# Two helices against a methyltransferase domain: reading the interface side chain by side chain

The target is a methyltransferase domain-containing protein from Actinomycetota, and the binder is a 64-residue minibinder.

Target: MNQAHLEFLSSDAWHELLRDTIVPYALGAADLGDDLLEIGPGPGKTTELLRARVAALTAVELDELLAAELAERLAGTNVEVVHADATDMPFPDGRFSGAVSFTMLHHVPTGALQDQIFAEVARVLRPGAVFVASDSLASERLESFHEDDIYNPVDPATVESRLVVAGFASADVDVHDYGWCARAVAR

Starting binder: MTKKELIDELEFLMIIYFFVEIKIEIVEASGSDEESEEKIEELEELLEIIEEMIEEIEEELEKQ

Computed backbone of the complex, before any changes:
């Protein structure tokens, strides 16, 4: 990686641009409310951006060690990290005002498990709440980078119908050069 | 950067690229005045920088 790009990616200016300008605009049209669920935070890069915008954020992470590391880093903040399987979440129906999933669905080994996650998100969202899901488009290049890992990308042409079958009232899907984004409204 | 760190950064940049594209669409929909056009140009320049970084990470991942 170019040294100037490494410095840019690590800079406070880059983080502030994402936190204050880019992410709020992208998510501002979707009213995610004050009690947000994040599915699969990974190293927590999006978690750090999201927590500035909500009163409470719950992050569900399947990997016990990642969940523990993230919980320790975020201790004392408005973020609760829960070690759980998103196909069977330990939350009551209608708990959350909104939900997000970024760059995690291709790590889910089967379409059936992806659909179980969609159904669980639909269950735990309040009626009328929005789920925003985004992931990269499938490519041979990305597949080659995941040779030692699960790589099961979502075909965006299937997403609208899969979300409705999972229990959402409606979903809109946009596709761009590097990814897709769905916005689904809970019943 | 390790292979895992490079993949994590690549996936993050792809999401940010998409978020910048959403912002361009929102600005386009709200009007076509001079301020909006200048904002879109700045955002398109940002997309080019992110695209360059994505390509650099992909090239680094392909090296043995």
């Amino acid at each position: 990686m170019n040294q100037a790009h490494l410095e840019f990616l690590s800079s406070d200016a880059w983080h502030e641009l994402l936190r204050d300008t880019i992410v709020p605009y992208a998510l501002g049209a979707a009213d995610l409310g004050d009690d947000l669920l994040e599915i699969g935070p990974g190293p927590g890069k999006t978690t750090e951006l999201l927590r500035a915008r909500v009163a409470a954020l719950t992050a569900v992470e399947l990997d016990e060690l990642l969940a523990a590391e993230l919980a320790e880093r975020l201790a004392g903040t408005n973020v609760e990290v829960v070690h759980a399987d998103a196909t069977d979440m330990p939350f009551p129906d209608g708990r959350f005002s909104g939900a997000v999933s970024f760059t995690m669905l291709h790590h889910v080994p089967t379409g059936a498990l992806q659909d179980q996650i969609f159904a669980e998100v639909a269950r735990v969202l309040r009626p009328g709440a929005v789920f925003v899901a985004s992931d990269s488009l499938a490519s041979e290049r990305l597949e080659s980078f995941h040779e030692d890992d699960i790589y099961n990308p979502v075909d965006p042409a299937t997403v609208e119908s899969r979300l409705v079958v999972a229990g959402f009232a409606s979903a809109d899907v946009d596709v761009h050069d590097y990814g897709w984004c769905a916005r689904a409204v809970a019943r | 950067m390790t292979k895992k760190e490079l993949i994590d950064e690549l996936e993050f940049l792809m999401i940010i690229y998409f978020f910048v594209e959403i912002k361009i669409e929102i600005v386009e929909a709200s009007g076509s005045d001079e301020e909006s056009e200048e904002k879109i140009e700045e955002l398109e320049e940002l997309l080019e920088i992110i695209e360059e970084m994505i390509e650099e990470i992909e090239e680094e991942l392909e090296k043995q």

## The site

The binder laid two helices against the target. Structures and verdicts on binding alike were computed from modeled interfaces; nothing here was measured.

Most of the target surface under the binder is greasy: L6, F8, L9, W14, L18, V23, A26 and L27 from its helices, F102 from a strand, and L142 and F145 from another helix. Around this lie polar and charged features, notably K45, H106, R141, H176 and D177. In helix 1 of the binder, I7 and L10 packed on F145, F12 on L18 and L49, and F19 on V23, A26 and F102. Helix 2 placed M53 on H5, F8 and L9, and E58 and E62 beside R141. Each step below was compared with the incumbent, the best design up to that point.

## The greasy faces of both helices

Step 1 combined E51W/M53F/L61G, all on helix 2. In the starting design E51 sat near Y178 without real contact, M53 packed on H5, F8 and L9, and L61 packed on F145. Introduced into the binder, the trio gave an affinity predicted to be severely compromised, and the incumbent stayed. The model no longer placed any of the three residues reliably. Glycine has no side chain to offer F145, which may have contributed, but the three mutations cannot be separated.

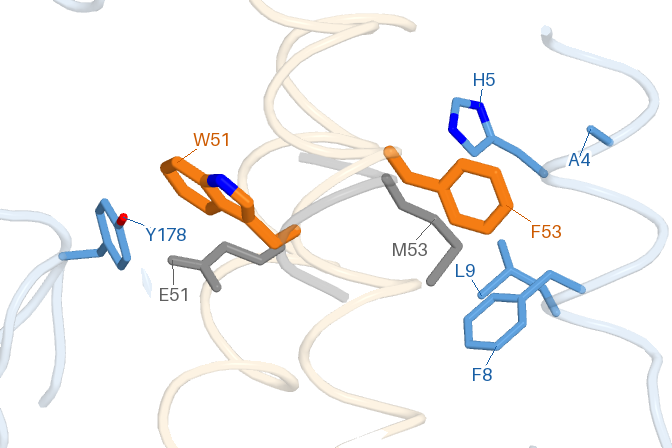
Close-up of E51W and M53F, with the old side chains gray, the new ones orange, and target residues A4, H5, F8, L9 and Y178 blue. Each close-up shows one of several predicted models, with close polar atoms joined by dashes; some don't hold up in repeat predictions, and the text doesn't count them.

Step 2 paired L10W/I15N in helix 1. L10 packed on F145, and I15 lay against T103 and S134. Under this pair, binding to the target was predicted to be far worse, so it was dropped. W10 left F145 for S136 and L142, while N15 packed on F102 and formed hydrogen bonds with T46 and T103. The likely reason is that a polar side chain suited this mostly greasy stretch poorly despite its new hydrogen bonds, though W10 may share the blame.

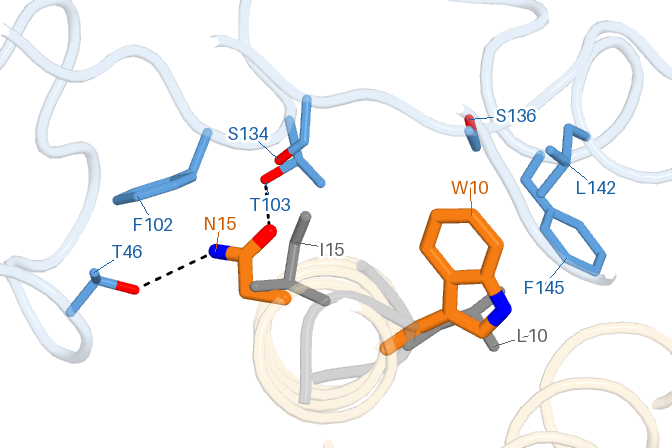
Close-up of L10W and I15N, with target residues T46, F102, T103, S134, S136, L142 and F145.

Step 3 brought in L13F/Y17M/M53L. L13 packed on the target's L9, Y17 on Y178, and M53 on H5, F8 and L9. Entry L13F/Y17M/M53L had a predicted effect unfavorable for binding, and the incumbent held. The new side chains still found partners: F13 touched L9 and W14, M17 stayed on Y178, and L53 met M1, H5 and F8. Neighbors paid, however, as E9 lost L9, F12 lost L18 and M14 lost Y178. Changes in side-chain size may have disturbed the surrounding packing, but no single mutation can be held responsible.

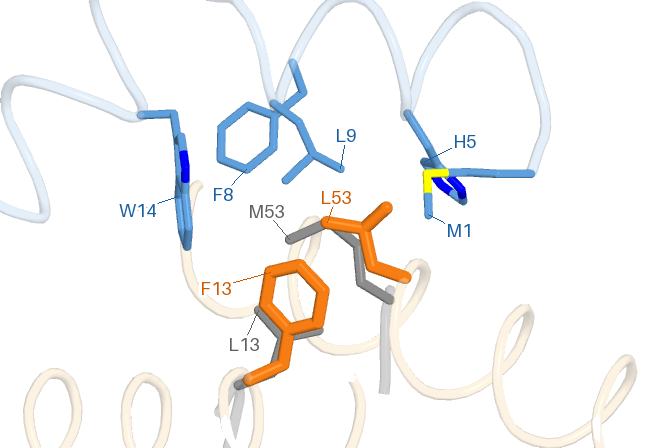
Close-up of L13F and M53L, with target residues M1, H5, F8, L9 and W14.

## The F8 edge, the N2 loop and the R141 corner

Step 4 was a single mutation, I49R, in helix 2. I49 came close to F8 without packing firmly on it. Introduced into the binder, I49R gave an affinity predicted to be conserved, and it was not carried forward. R49 did pack on F8. Arginine's long side chain probably reached the ring, with little net effect.

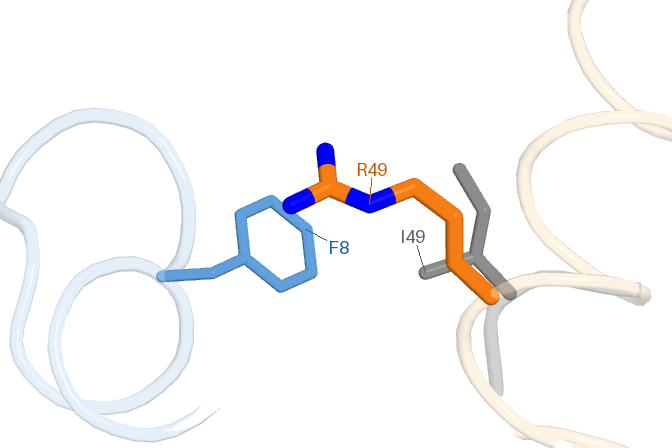
Close-up of I49R, with target residue F8.

Step 5 joined I7E/E56K. I7, near the start of helix 1, packed on F145. E56, in helix 2, packed on N2 and H5 and hydrogen-bonded to H5 and to the backbone of N2. Under this pair, binding was predicted to be much worse, and the incumbent stayed. Neither new residue had a reliable modeled placement. A charge facing F145 and a reversed charge beside N2 and H5 are both plausible causes, and the step does not say which mattered more.

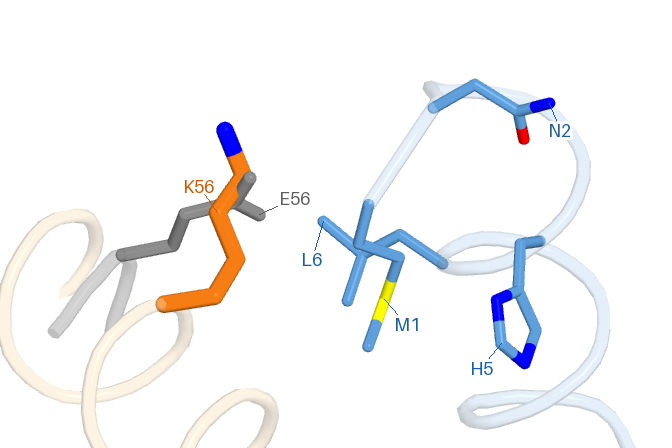
Close-up of E56K, with target residues M1, N2, H5 and L6.

Step 6 tried V27Y/E58I/E59W. V27 was only loosely near Y25. E58 packed on R141 and F145 and made a salt bridge with R141, while E59 merely hovered near R141. Entry V27Y/E58I/E59W had a predicted effect unfavorable for binding, and it was rejected. Y27 gained no firmer hold, W59 found no lasting partner, and I58 kept R141 but lost both the salt bridge and F145. The two large aromatics probably added bulk without useful contact.

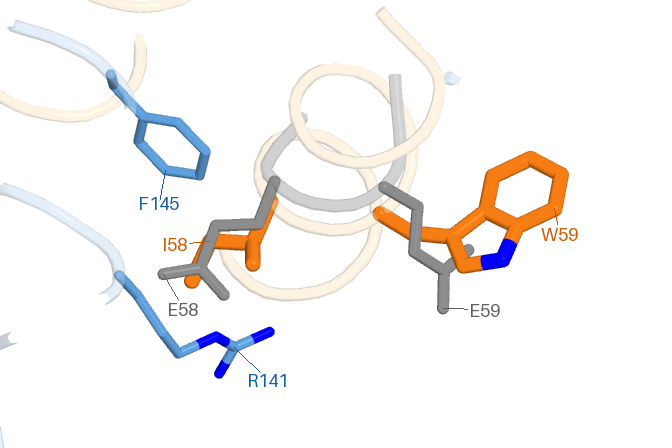
Close-up of E58I and E59W, with target residues R141 and F145.

Step 7 combined K23F/I49R/E58M. K23, in the second half of helix 1, packed on Y25; I49 and E58 were as described above. Introduced into the binder, this set gave an affinity predicted to be improved, and it became the incumbent. F23 spread over T21, I22 and Y25, R49 packed on F8, and M58 covered R141 and F145 without the salt bridge. An aromatic ring probably suits the patch around Y25 better than a charged lysine. Since I49R alone had been neutral, K23F, E58M or the combination is the likelier source of the gain.

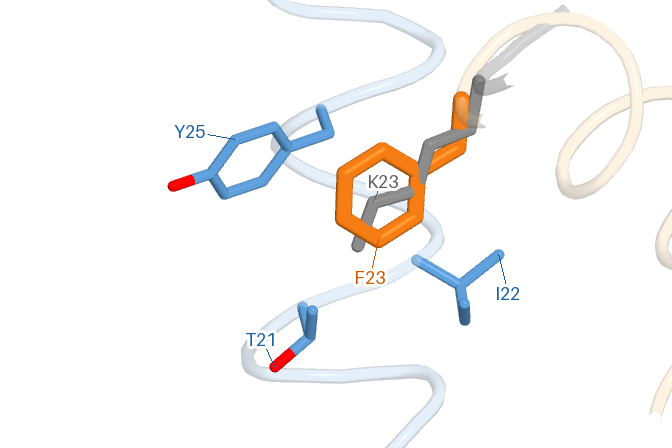
Close-up of K23F, with target residues T21, I22 and Y25.

Step 8, built on that new incumbent, was I7V/E11D/E59Q. I7 packed on F145, E11 packed on T103 and hydrogen-bonded to H106, and E59 stayed loosely near R141. Under these mutations, binding was predicted to be essentially unaffected, and they were set aside. V7 only neared F145 and H146, D11 kept T103 but lost its bond to H106, and Q59 remained loosely placed. The thinner contacts do not explain why the prediction held steady.

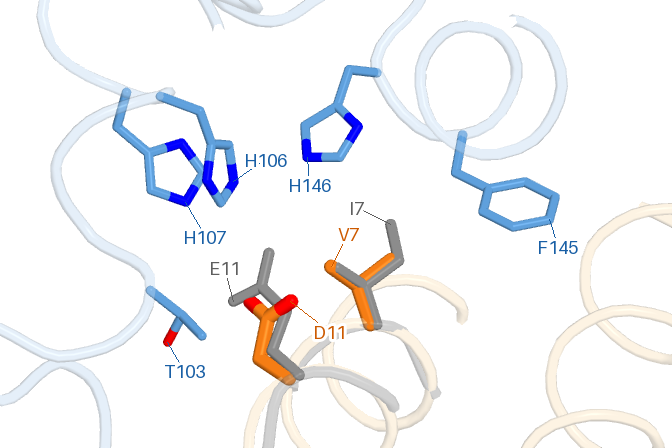
Close-up of I7V and E11D, with target residues T103, H106, H107, F145 and H146.

## The middle of helix 1

Step 9 was I15L alone. I15 now packed on F102 and T103. Entry I15L had a predicted effect favorable for binding, and the mutation was kept in a new incumbent. L15 packed on F102, and I26, farther along the helix, settled on Y25. The two side chains are equally greasy and similar in size, so the contacts do not really explain the gain.

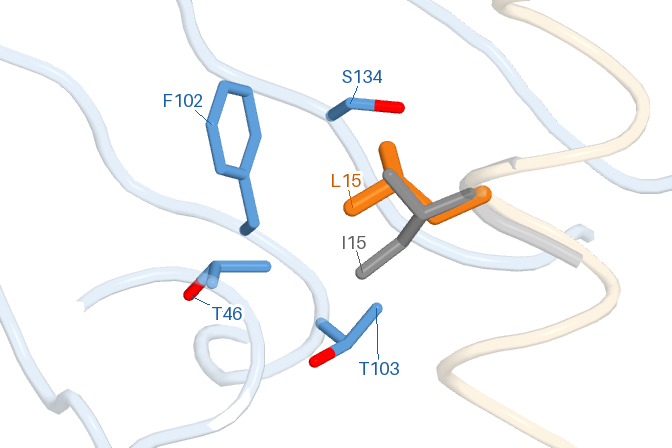
Close-up of I15L, with target residues T46, F102, T103 and S134.

Step 10 was V20T. V20 packed on the target's I22. Introduced into the binder, V20T gave an affinity predicted to be conserved, and the incumbent did not change. T20 was only loosely near I22, while L46 in helix 2 reached F8. Threonine is close to valine in size, which may be why its added polarity cost little.

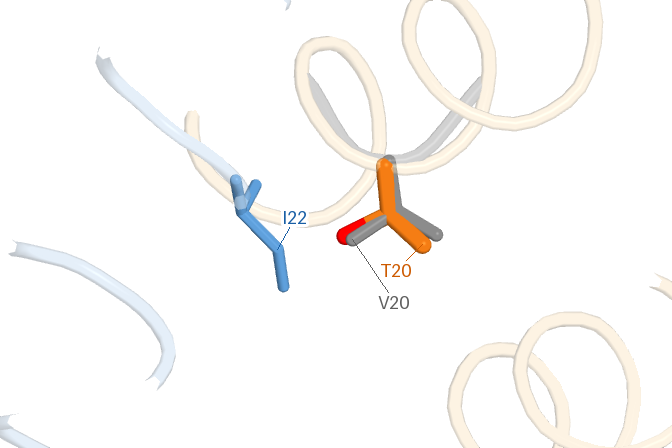
Close-up of V20T, with target residue I22.

Step 11 joined E9L/I16V/E56D. E9 packed on the target's L9 and made a salt bridge with K45; I16 packed on W14 and L18; E56 touched M1 and N2 and hydrogen-bonded to H5 and to the backbone of N2. Under this set, binding was predicted to be about as good as before, and nothing was carried forward. The binder's new L9 kept the target's L9 but lost the salt bridge, V16 kept both partners, and D56 kept only its bond to H5. Greasy packing may have offset the lost charge pairing at position 9.

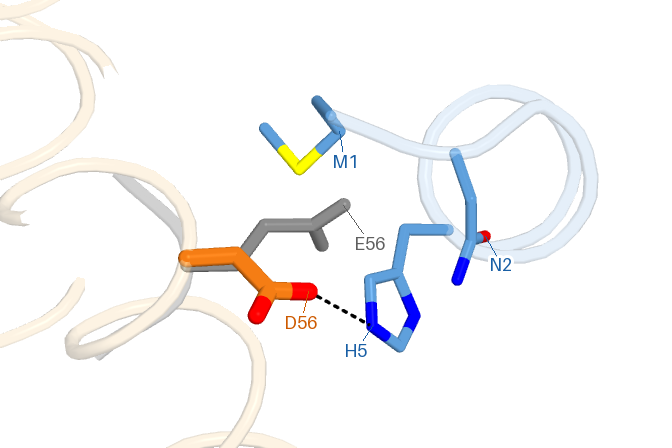
Close-up of E56D, with target residues M1, N2 and H5.

Step 12 combined E11Q/M14T/F19V. E11 packed on T103 and hydrogen-bonded to H106, M14 packed on L142 and Y178, and F19 filled the space among V23, A26, L27 and F102. Entry E11Q/M14T/F19V had a predicted effect strongly unfavorable for binding, and the incumbent stayed. Q11 kept its contacts, T14 lost L142, and V19 lost all four partners, touching I22 instead. The loss of greasy volume at 14 and 19 is the likeliest reason, though the step cannot divide it between them.

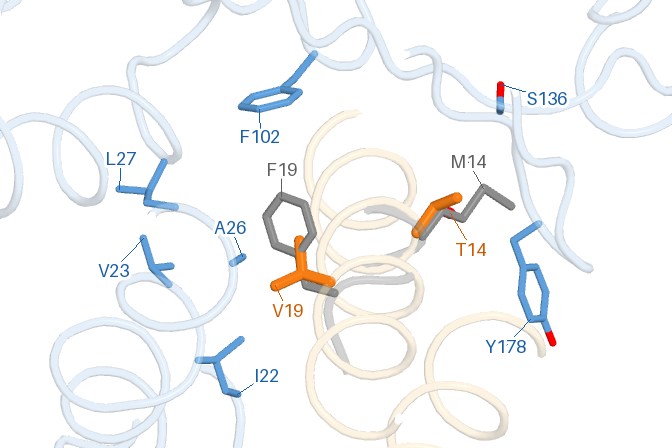
Close-up of M14T and F19V, with target residues I22, V23, A26, L27, F102, S136 and Y178.

## The K45 contact and the H176–Y178 strip

Step 13 was E9P/L43V/I54T. E9 held L9 and K45, L43 was loosely near I22, and I54, in helix 2, packed on Y178. Introduced into the binder, these mutations gave an affinity predicted to be compromised, and they were discarded. None of the three new residues kept a steady contact. Proline fits poorly inside a helix, a likely part of the problem, since E9L had also lost the salt bridge within a neutral set. The loss of I54 from Y178 may matter too.

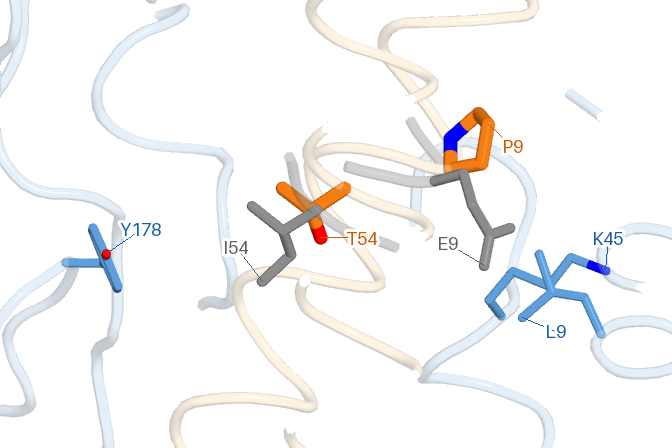
Close-up of E9P and I54T, with target residues L9, K45 and Y178.

Step 14 paired the neighbors Y17H/F18T. Y17 packed on D177 and Y178 and hydrogen-bonded to D177, while F18 packed on H176 and C181. Under this pair, binding was predicted to be better, and it became the incumbent. H17 kept Y178 and T18 kept H176. Nearby, E21 gained a hydrogen bond to the backbone of D177. Smaller side chains may have made room for that contact, though the pair alone does not show which mutation helped.

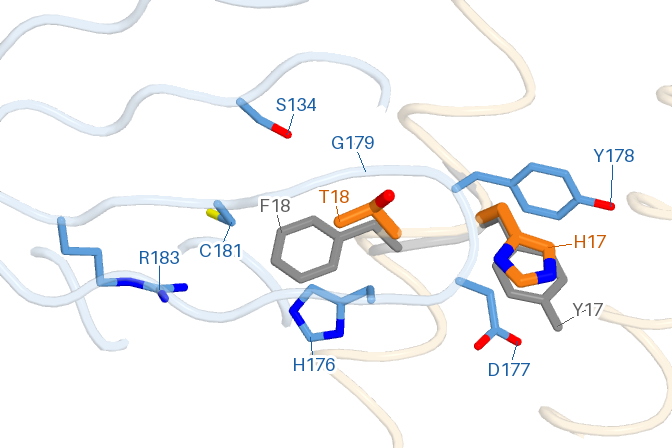
Close-up of Y17H and F18T, with target residues S134, H176, D177, Y178, G179, C181 and R183.

Step 15 tested E56D alone, at the residue touching M1, N2 and H5. Entry E56D had a predicted effect neutral for binding, and the incumbent stayed. D56 kept its hydrogen bonds to H5 and the backbone of N2. The acid is slightly shorter but carries the same charge, which probably explains the small change.

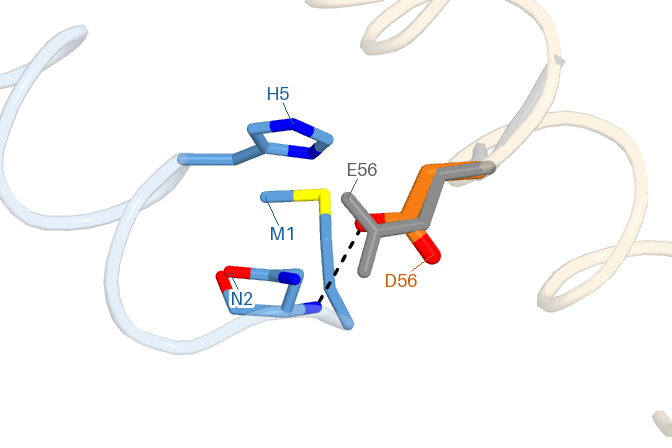
Close-up of E56D, with target residues M1, N2 and H5.

Step 16 reversed one earlier mutation with H17Y, leaving T18 in place. H17 packed on Y178. Introduced into the binder, H17Y gave an affinity predicted to be conserved, so histidine stayed. Y17 packed on both D177 and Y178. Both side chains are aromatic and can cover Y178, so the gain in step 14 more likely came from F18T.

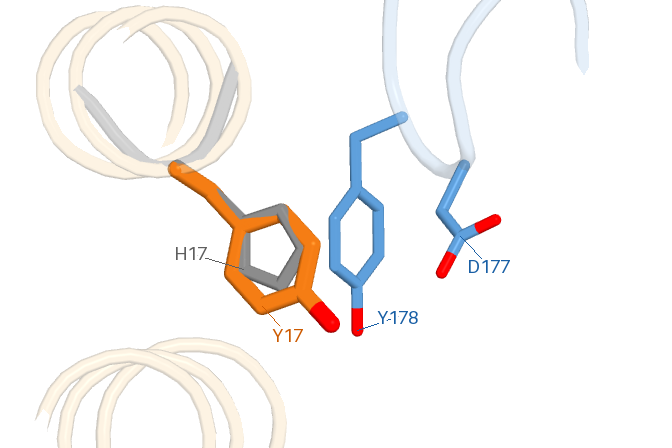
Close-up of H17Y, with target residues D177 and Y178.

## The finished interface

The best design was the incumbent from step 14, carrying I15L, Y17H, F18T, K23F, I49R and E58M. It was predicted to bind far better than the starting design, with a confidently modeled interface.

Final binder: MTKKELIDELEFLMLIHTFVEIFIEIVEASGSDEESEEKIEELEELLERIEEMIEEIMEELEKQ

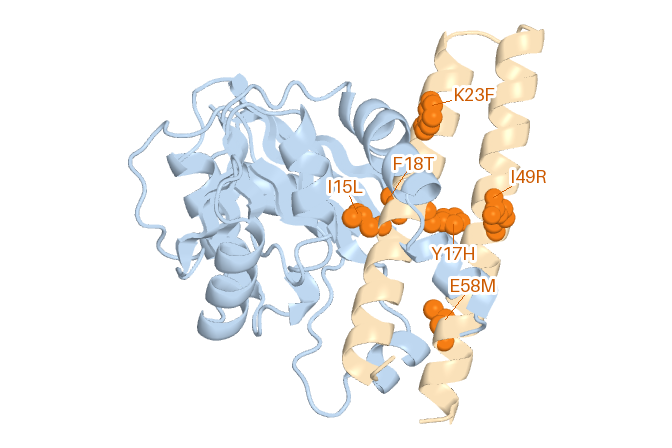
The whole final complex, with the target pale blue, the binder pale orange, and the side chains that differ from the start shown as orange spheres.

## What this target wants from a binder

The predictions favor a greasy spine along helix 1. Position 15 wants a hydrophobic side chain against F102, with leucine preferred over isoleucine; asparagine appeared only in a much weaker pair. Positions 14 and 19 appear to need volume, methionine near L142 and Y178 and phenylalanine among V23, A26, L27 and F102, although their shrinkage was tested only together. Position 23 probably suits an aromatic beside Y25.

At the H176–Y178 strip, position 17 accepts histidine or tyrosine, and position 18 seems better with small, polar threonine than with phenylalanine. Position 20 tolerates valine or threonine.

On helix 2, the predictions favor keeping M53 over H5, F8 and L9, since both replacements came in weaker sets. Position 58 can trade its salt bridge with R141 for methionine packing on R141 and F145. Position 49 tolerates arginine, and position 56 should stay acidic near N2 and H5, where aspartate serves about as well as glutamate.

What to avoid is a charge facing F145, proline within helix 1, and bulky aromatics that have no partner. These warnings come from combined mutations, so they are cautions rather than rules.